Engineer: The target is an adhesin, with this sequence: MKTGDAESGWVHVQNRHFSGKANASQFSISEAEAKAILSSPDVSKIPINNTRSSYNKVTGQTYTLYERVITLDKNIGVDKFNGKPTNTITILTDKHGNLVTATPGRIK

The starting binder is a nanobody, numbered sequentially along its chain: QLQLVESGGGLVQAGGSMRLSCAASRNFGLFTMGWHRQAPGKQRELVAKIRVGDTTYADSVKGRFTISRDNTKNTVYLQMNSLKVEDTAVYYCAARSLITGETYWGQGTQVTVSS

Structure prediction before any mutation:
């Protein structure tokens, strides 16, 4: 996967999903492990599960996010919607493959 | 597309220790990494494997061998302690893609344990 602004997407994941706060799903694996997964060029080989529209209020433009889901053999975080462990990571990229965000569990 | 190069093998006395390294040519975050071994005249057998949040060991090596990885160096390790003559084999690094299921192998490194 190409992450042309990999630091921006990764920083968002770090701030929101390694925060320890219950307002977002939290990873239970290390930051180093999560970064290795999310920066892997093999993410692009995962079939697109869904697309989502998003809005940039600064530019006034609607843009598309591409959703991919990875299921692992072991729990990797806590899903904020049910408070339970999850073995699933959902990854959102832009049309160029740049990481936008990723979260433990599914996005509703 | 993923190349694996093992190192660290050699001759060691029974009861001794040795650490094997497997250098990967790129990020293996979406792979199961593992060590297999093959003694002369035997079939290749799993020794240990590691993926995100999980490790597995063959019963014959539990408590003696430890698999670990360093994602920043793209390297997997096998720490082998309390070595026995029965551990003598060629040790192979393996990587299996969690996405495609394809497996990549290194060329192997010889470990010889003398009594």

How does it sit on the target?

Analyst: Every structure and binding effect here is computed rather than measured. In the binder's CDR1, Leu30 rests against target Ile37, Ser40, Asp42 and Val43, a mostly helical stretch. Binder Asn27 hydrogen-bonds to target Ser39 and the Ala36 backbone, while binder Arg26 forms a salt bridge with target Asp42, close to the like-charged Lys45.

In CDR2, Arg51 pairs with target Asp73, Val52 touches target Ile29 and Ile37, and Asp54 meets target Lys74. Ile99 in CDR3 lies against target Lys45 and Ile46. From the framework, Arg69 pairs with target Glu33 and Asn71 touches target Ala36.

Engineer: What does the first trial, Leu30Phe + Arg51Phe + Gly101Arg, do?

Analyst: Predicted affinity is much higher, and this becomes the baseline. Binder Phe30 reaches beyond the leucine's footprint to target Ile46, Ile70 and Leu72. Binder Phe51 gives up a salt bridge to lie along the target's Leu72, Asp73 and Lys74 loop, while Arg101, replacing a glycine without stable contacts, takes over the pairing with target Asp73. More nonpolar surface is probably buried, though no single replacement can be credited.

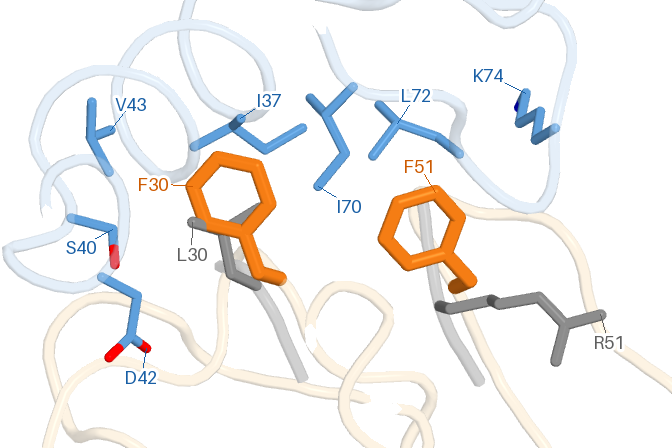
Leu30Phe and Arg51Phe near target Ile37, Val43 and Leu72, with old side chains gray, new ones orange and target residues blue. In every panel, a dashed line is a polar contact in that particular model; the text counts only contacts that most of the models share.

Engineer: And Asn27Leu + Val52Glu + Arg101Lys on that baseline?

Analyst: Predicted binding is far weaker, with no reliable pose to inspect. Leucine cannot make side-chain hydrogen bonds as binder Asn27 can, and Glu52 would bring negative charge beside target Glu33 and the nonpolar Ile29. Either might contribute.

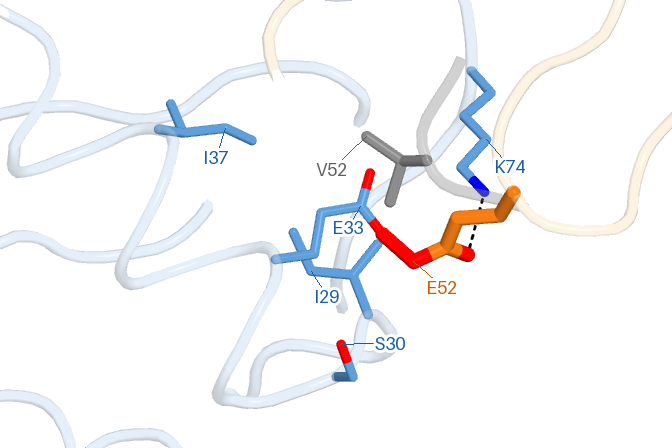
Val52Glu with target Ile29, Glu33 and Lys74.

Engineer: What about Phe30Leu + Val52Leu + Arg101Gly?

Analyst: Predicted affinity is about the same, so the baseline stays. Binder Leu30 loses target Ile46, Ile70 and Leu72, and Gly101 loses the salt bridge, while Leu52 trades target Ile29 for Ile37. Perhaps the retained Phe51 supplies much of the earlier gain, or Leu52 offsets the losses.

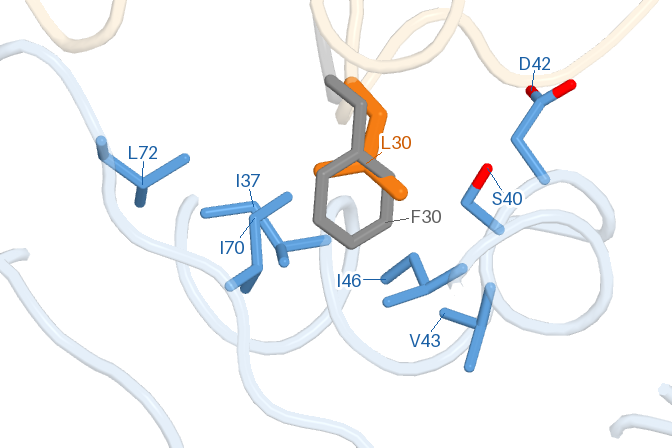
Phe30Leu among target Ile37, Val43, Ile46 and Leu72.

Engineer: How does Gly29Leu + Thr32Lys + Phe51Met fare?

Analyst: It is expected to hurt badly. The pose is uncertain, leaving only the old contacts as clues. Binder Gly29 grazes target Ala36 and Ile37, where leucine may not fit. Binder Thr32's hydrogen bond to target Asp73 and Phe51's aromatic packing are also at stake.

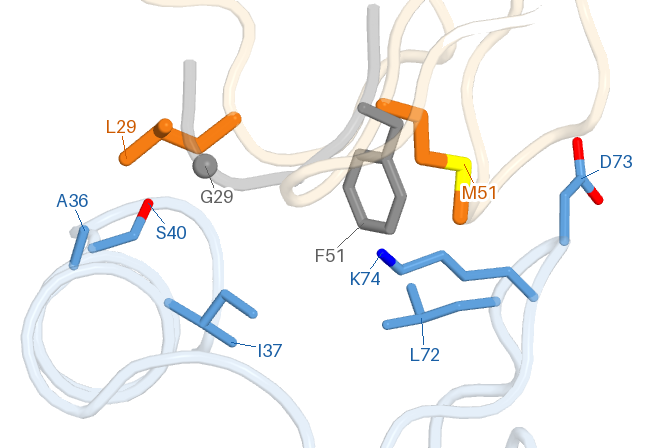
Phe51Met and Gly29Leu near target Ala36, Ile37 and Leu72.

Engineer: What happens with Arg26Asn + Gly29Leu + Leu98Lys?

Analyst: Predicted affinity is much lower, again without a dependable pose. Binder Asn26 lacks the charge that paired with target Asp42, and Leu29 may crowd the helix. Binder Leu98 lay against target Leu72 and Asp73; lysine could in principle pair with the latter, but it does not rescue this combination.

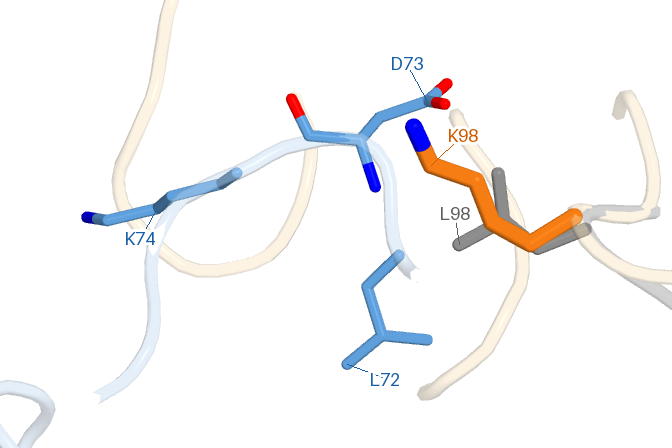
Leu98Lys laid onto the earlier pose beside target Leu72, Asp73 and Lys74.

Engineer: And Phe31Tyr + Leu98Gln + Arg101Lys?

Analyst: Predicted binding is stronger, and all three replacements enter the baseline. Binder Gln98 keeps the leucine's packing and adds hydrogen bonds to the backbone and side chain of target Asp73, a plausible source of the gain. Binder Lys101 preserves the salt bridge there, and Tyr31 only brushes target Asp42 and Lys45. Some contacts go, including binder Thr32's hydrogen bond and Phe30's touch on target Ile70.

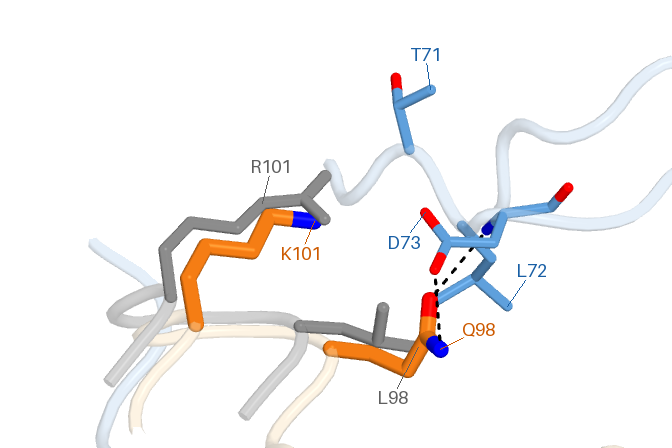
Leu98Gln and Arg101Lys with target Thr71, Leu72 and Asp73.

Engineer: What comes of Phe51Leu + Asp54Ile + Gln98Arg?

Analyst: The set is expected to reduce affinity sharply, and no trustworthy pose emerges. It removes binder Phe51's ring, Asp54's salt bridge to target Lys74 and the amide of binder Gln98, probably loosening the hold on that target loop.

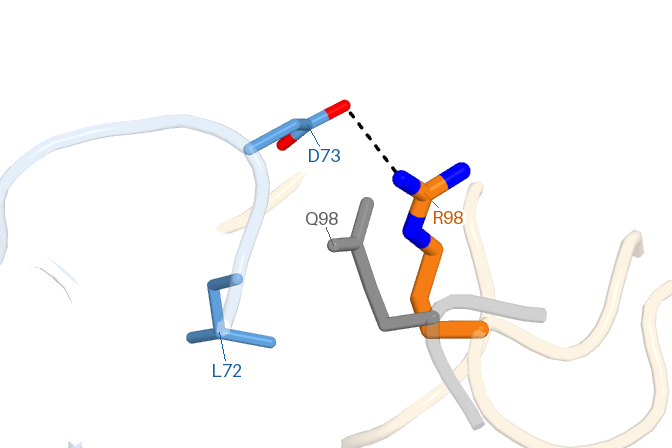
Gln98Arg beside target Leu72 and Asp73.

Engineer: What about Val52Arg alone?

Analyst: Predicted binding is far weaker. The valine sat among target Ile29, Glu33 and Lys74. Arginine's placement is unresolved, but a long, positive side chain may fit poorly beside that isoleucine and lysine, despite the nearby glutamate.

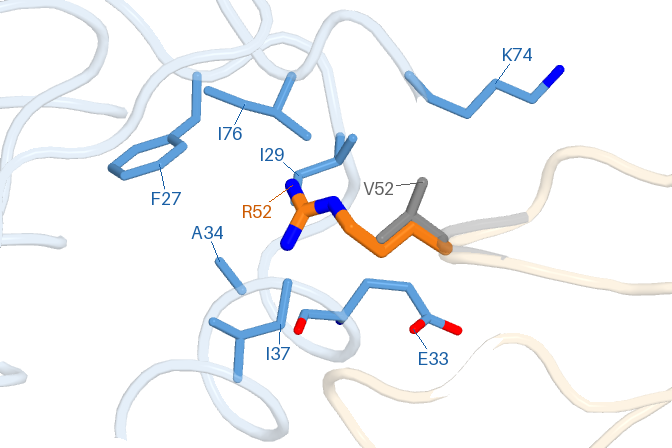
Val52Arg laid onto the earlier pose among target Ile29, Glu33, Lys74 and Ile76.

Engineer: How does Gly29Ile + Thr32Lys + Arg96His compare?

Analyst: Predicted affinity is much lower. Binder Ile29 now presses on target Glu33 and Ala36, and binder Lys32 gains a salt bridge to target Asp73 as His96 loses one. The nanobody shifts, and its Asn27 lets go of target Ala36 and Ser40. Bulk at position 29 may be pushing CDR1 out of place.

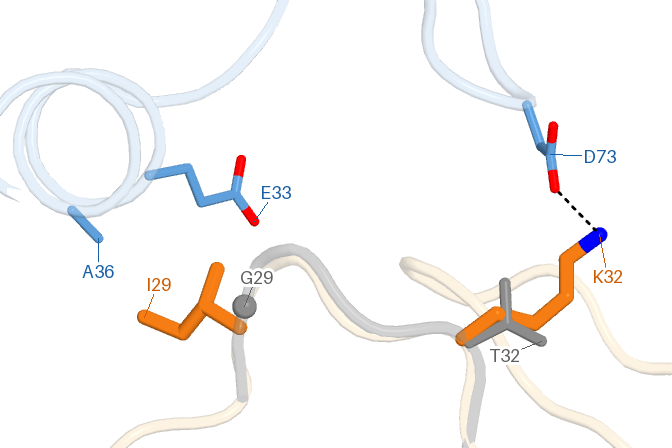
Gly29Ile and Thr32Lys near target Glu33, Ala36 and Asp73, with the old binder laid onto the new pose.

Engineer: And Phe51Ser + Gly53Ala + Gln98His?

Analyst: That is expected to hurt greatly, and the binder cannot be placed with confidence. Its Ser51 offers little surface to target Leu72 and Lys74, and histidine may not reproduce Gln98's hydrogen bonds. Binder Ala53 also adds a methyl where glycine skimmed target Glu33.

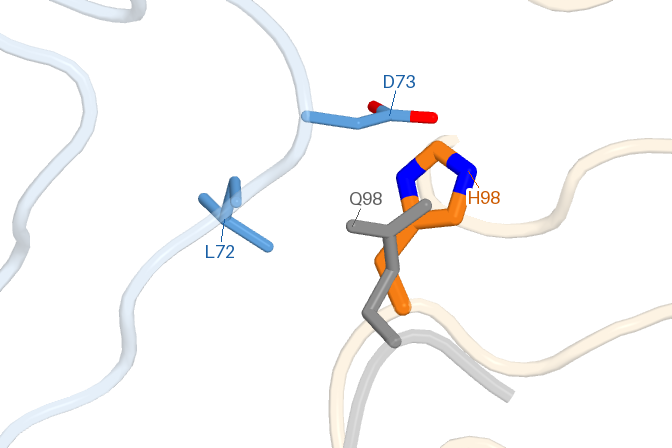
Gln98His next to target Leu72 and Asp73.

Engineer: What does Thr32Lys + Phe51Ile + Val52Arg give?

Analyst: Much weaker predicted binding. Binder Lys32 and Arg52 form salt bridges with target Asp73 and Glu33 respectively, but the arginine also approaches the positive target Lys74. In the shifted pose, binder Ile51 has no lasting contact and Asn27 loses its hold. New salt bridges apparently do not make up for those costs.

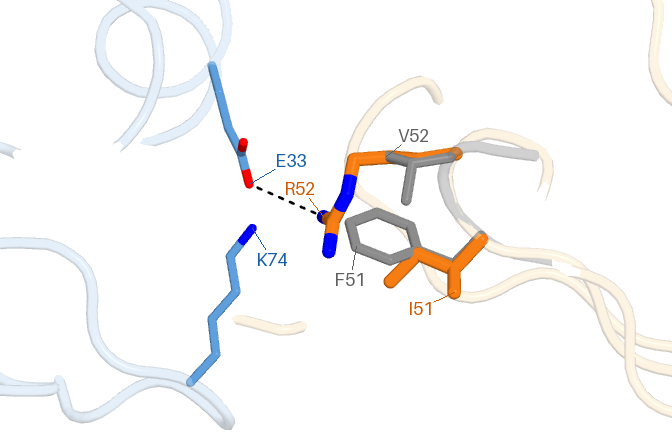
Val52Arg and Phe51Ile near target Glu33 and Lys74, with the old binder laid onto the new pose.

Engineer: How about Phe30Arg + Val52Tyr + Gln98His?

Analyst: Predicted affinity is far lower, with no settled pose. Binder Arg30 would put a charge where phenylalanine met target Ile37, Val43, Ile46 and Leu72, which is probably costly. Tyrosine may be too large for the valine's site, and the amide of binder Gln98 is gone again.

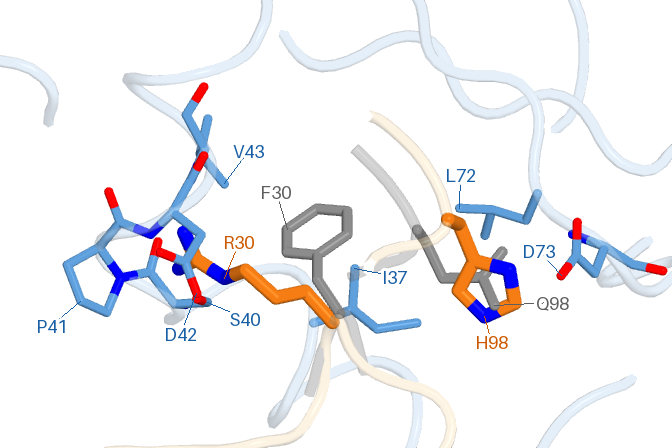
Phe30Arg and Gln98His laid onto the earlier pose near target Ile37, Val43, Leu72 and Asp73.

Engineer: And Phe30Leu + Phe51Tyr + Val52Ser?

Analyst: These are expected to reduce affinity greatly. Binder Leu30 retains only target Ile37, binder Tyr51 moves from target Leu72 to Asp73, and binder Ser52 hydrogen-bonds to target Lys74 but leaves Ile29 and Glu33. The pose shifts, breaking binder Arg26's salt bridge. Lost nonpolar packing is a likely cause.

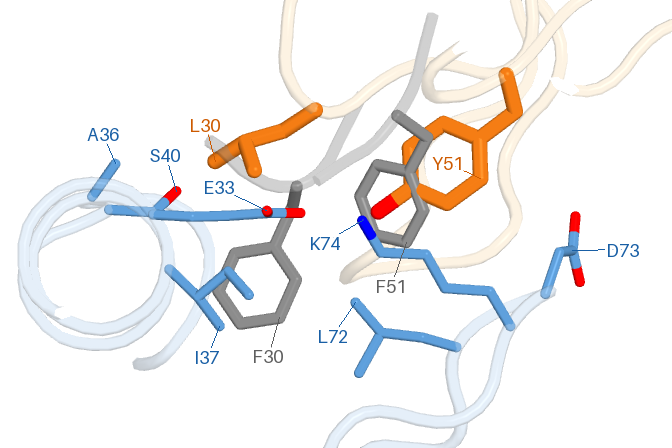
Phe30Leu and Phe51Tyr with target Ile37, Leu72, Asp73 and Lys74.

Engineer: What is the effect of Arg26Thr + Tyr31Phe + Gln98Asn?

Analyst: Predicted binding is much weaker. Binder Thr26 loses the salt bridge to target Asp42, while binder Phe31 stays peripheral. Asparagine at 98, a carbon shorter than glutamine, seems unable to reach far enough to hydrogen-bond with target Asp73.

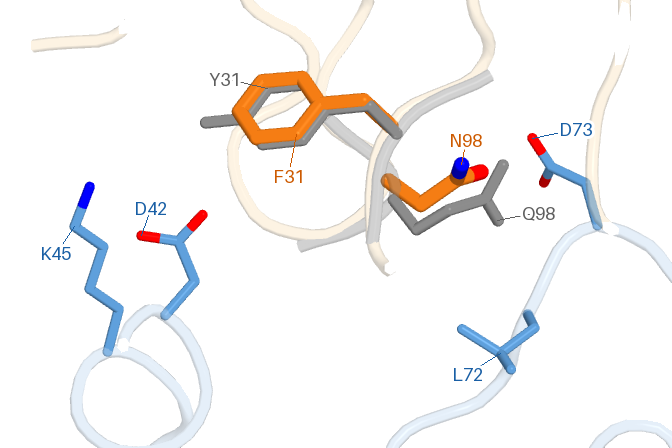
Gln98Asn and Tyr31Phe with target Asp42, Lys45, Leu72 and Asp73.

Engineer: What about Phe30Leu + Val52Ala + Gln98Arg?

Analyst: Predicted affinity is lower. Binder Leu30 misses target Ile46 and Leu72, and binder Ala52 has only a backbone hydrogen bond to target Lys74. Binder Arg98 pairs with target Asp73, but the binder's Arg96 and Lys101 stop doing so, suggesting competition for the same carboxylate.

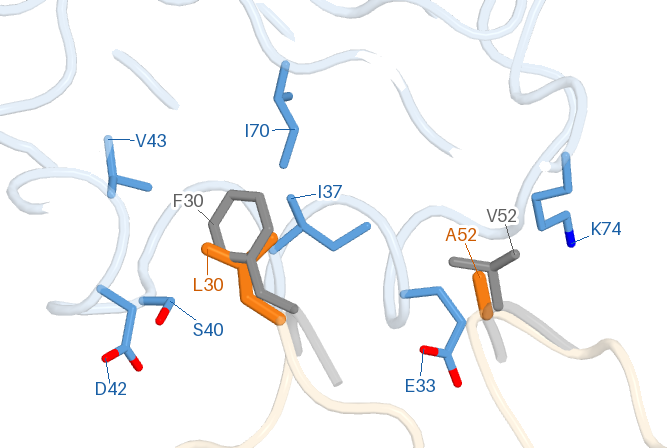
Phe30Leu and Val52Ala near target Glu33, Ile37, Val43 and Lys74.

Engineer: And Tyr31Phe by itself?

Analyst: It is expected to enhance affinity, and it joins the baseline. Restoring phenylalanine removes a hydroxyl and a glancing contact with target Lys45, leaving a faint one with Asp42. The contacts do not explain the gain, but it suggests that the earlier loss with Arg26Thr and Gln98Asn came from one or both of those.

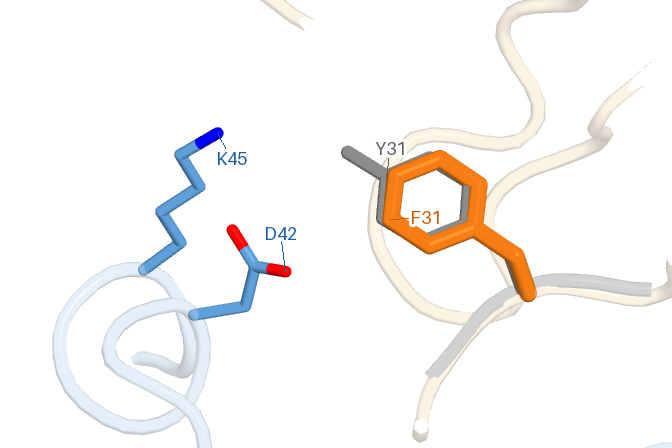
Tyr31Phe beside target Asp42 and Lys45.

Engineer: What does Phe51Trp do?

Analyst: Predicted binding is weaker. The larger ring keeps target Leu72 and Lys74 and adds Ile37, yet binder Arg69 loses its salt bridge to target Glu33. The extra bulk may disturb the neighboring fit.

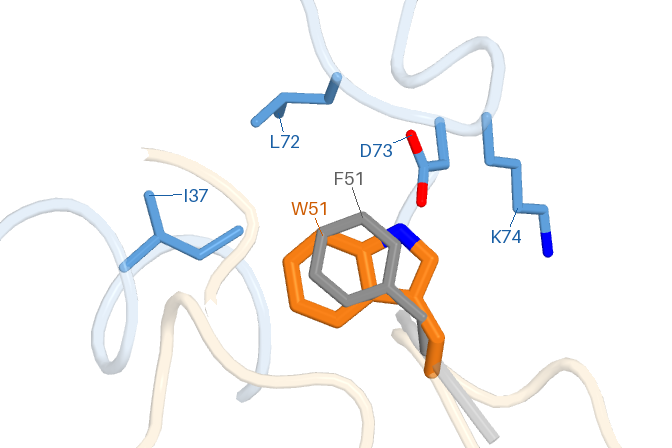
Phe51Trp among target Ile37, Leu72, Asp73 and Lys74.

Engineer: And Gln98Leu?

Analyst: Predicted affinity is far lower. Leucine still lies against target Leu72 and Asp73 but cannot make the amide's hydrogen bonds, and the salt bridges from binder Asp54 and Lys101 also disappear. This trial isolates Gln98's value, which probably comes from anchoring the target loop.

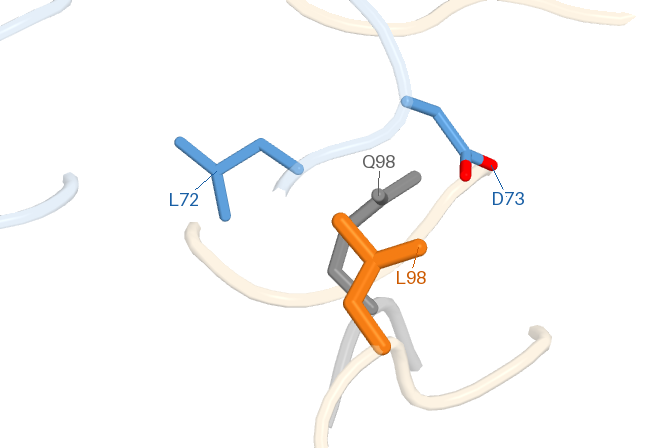
Gln98Leu against target Leu72 and Asp73.

Engineer: Which design ranks best overall?

Analyst: The one carrying Leu30Phe + Arg51Phe + Leu98Gln + Gly101Lys, whose predicted binding is far stronger than the start's, with a confidently modelled interface. Its sequence is: QLQLVESGGGLVQAGGSMRLSCAASRNFGFFTMGWHRQAPGKQRELVAKIFVGDTTYADSVKGRFTISRDNTKNTVYLQMNSLKVEDTAVYYCAARSQITKETYWGQGTQVTVSS

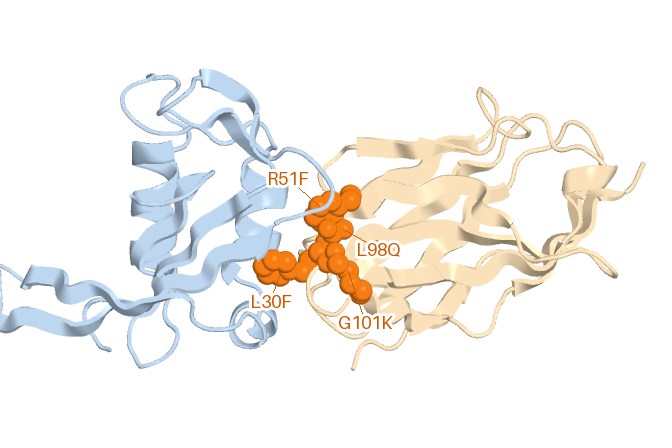
The whole final complex, with the target pale blue, the binder pale orange and side chains that differ from the start as orange spheres.

Engineer: So what does this target want from a binder?

Analyst: The predictions favor nonpolar packing between the target's helical stretch and its Leu72 loop, together with polar partners for target Asp73. The clearest preference is glutamine at binder position 98, hydrogen-bonding to that aspartate while binder Arg96 and Lys101 supply positive charge.

On the binder, they also favor phenylalanine over tryptophan at 51 and over tyrosine at 31, and a modest aliphatic side chain at 52. Phenylalanine at 30 covers the nonpolar patch, though leucine is tolerated in one combination. Around this core, the best design keeps binder Asn27's hydrogen bond and the salt bridges from Arg26, Asp54 and Arg69 to target Asp42, Lys74 and Glu33 respectively.

The predictions argue directly against arginine at binder position 52 and against returning 98 to leucine. Bulk at 29, charge at 30, lysine at 32 and nonaromatic residues at 51 also look unfavorable, though that evidence comes only from combined replacements.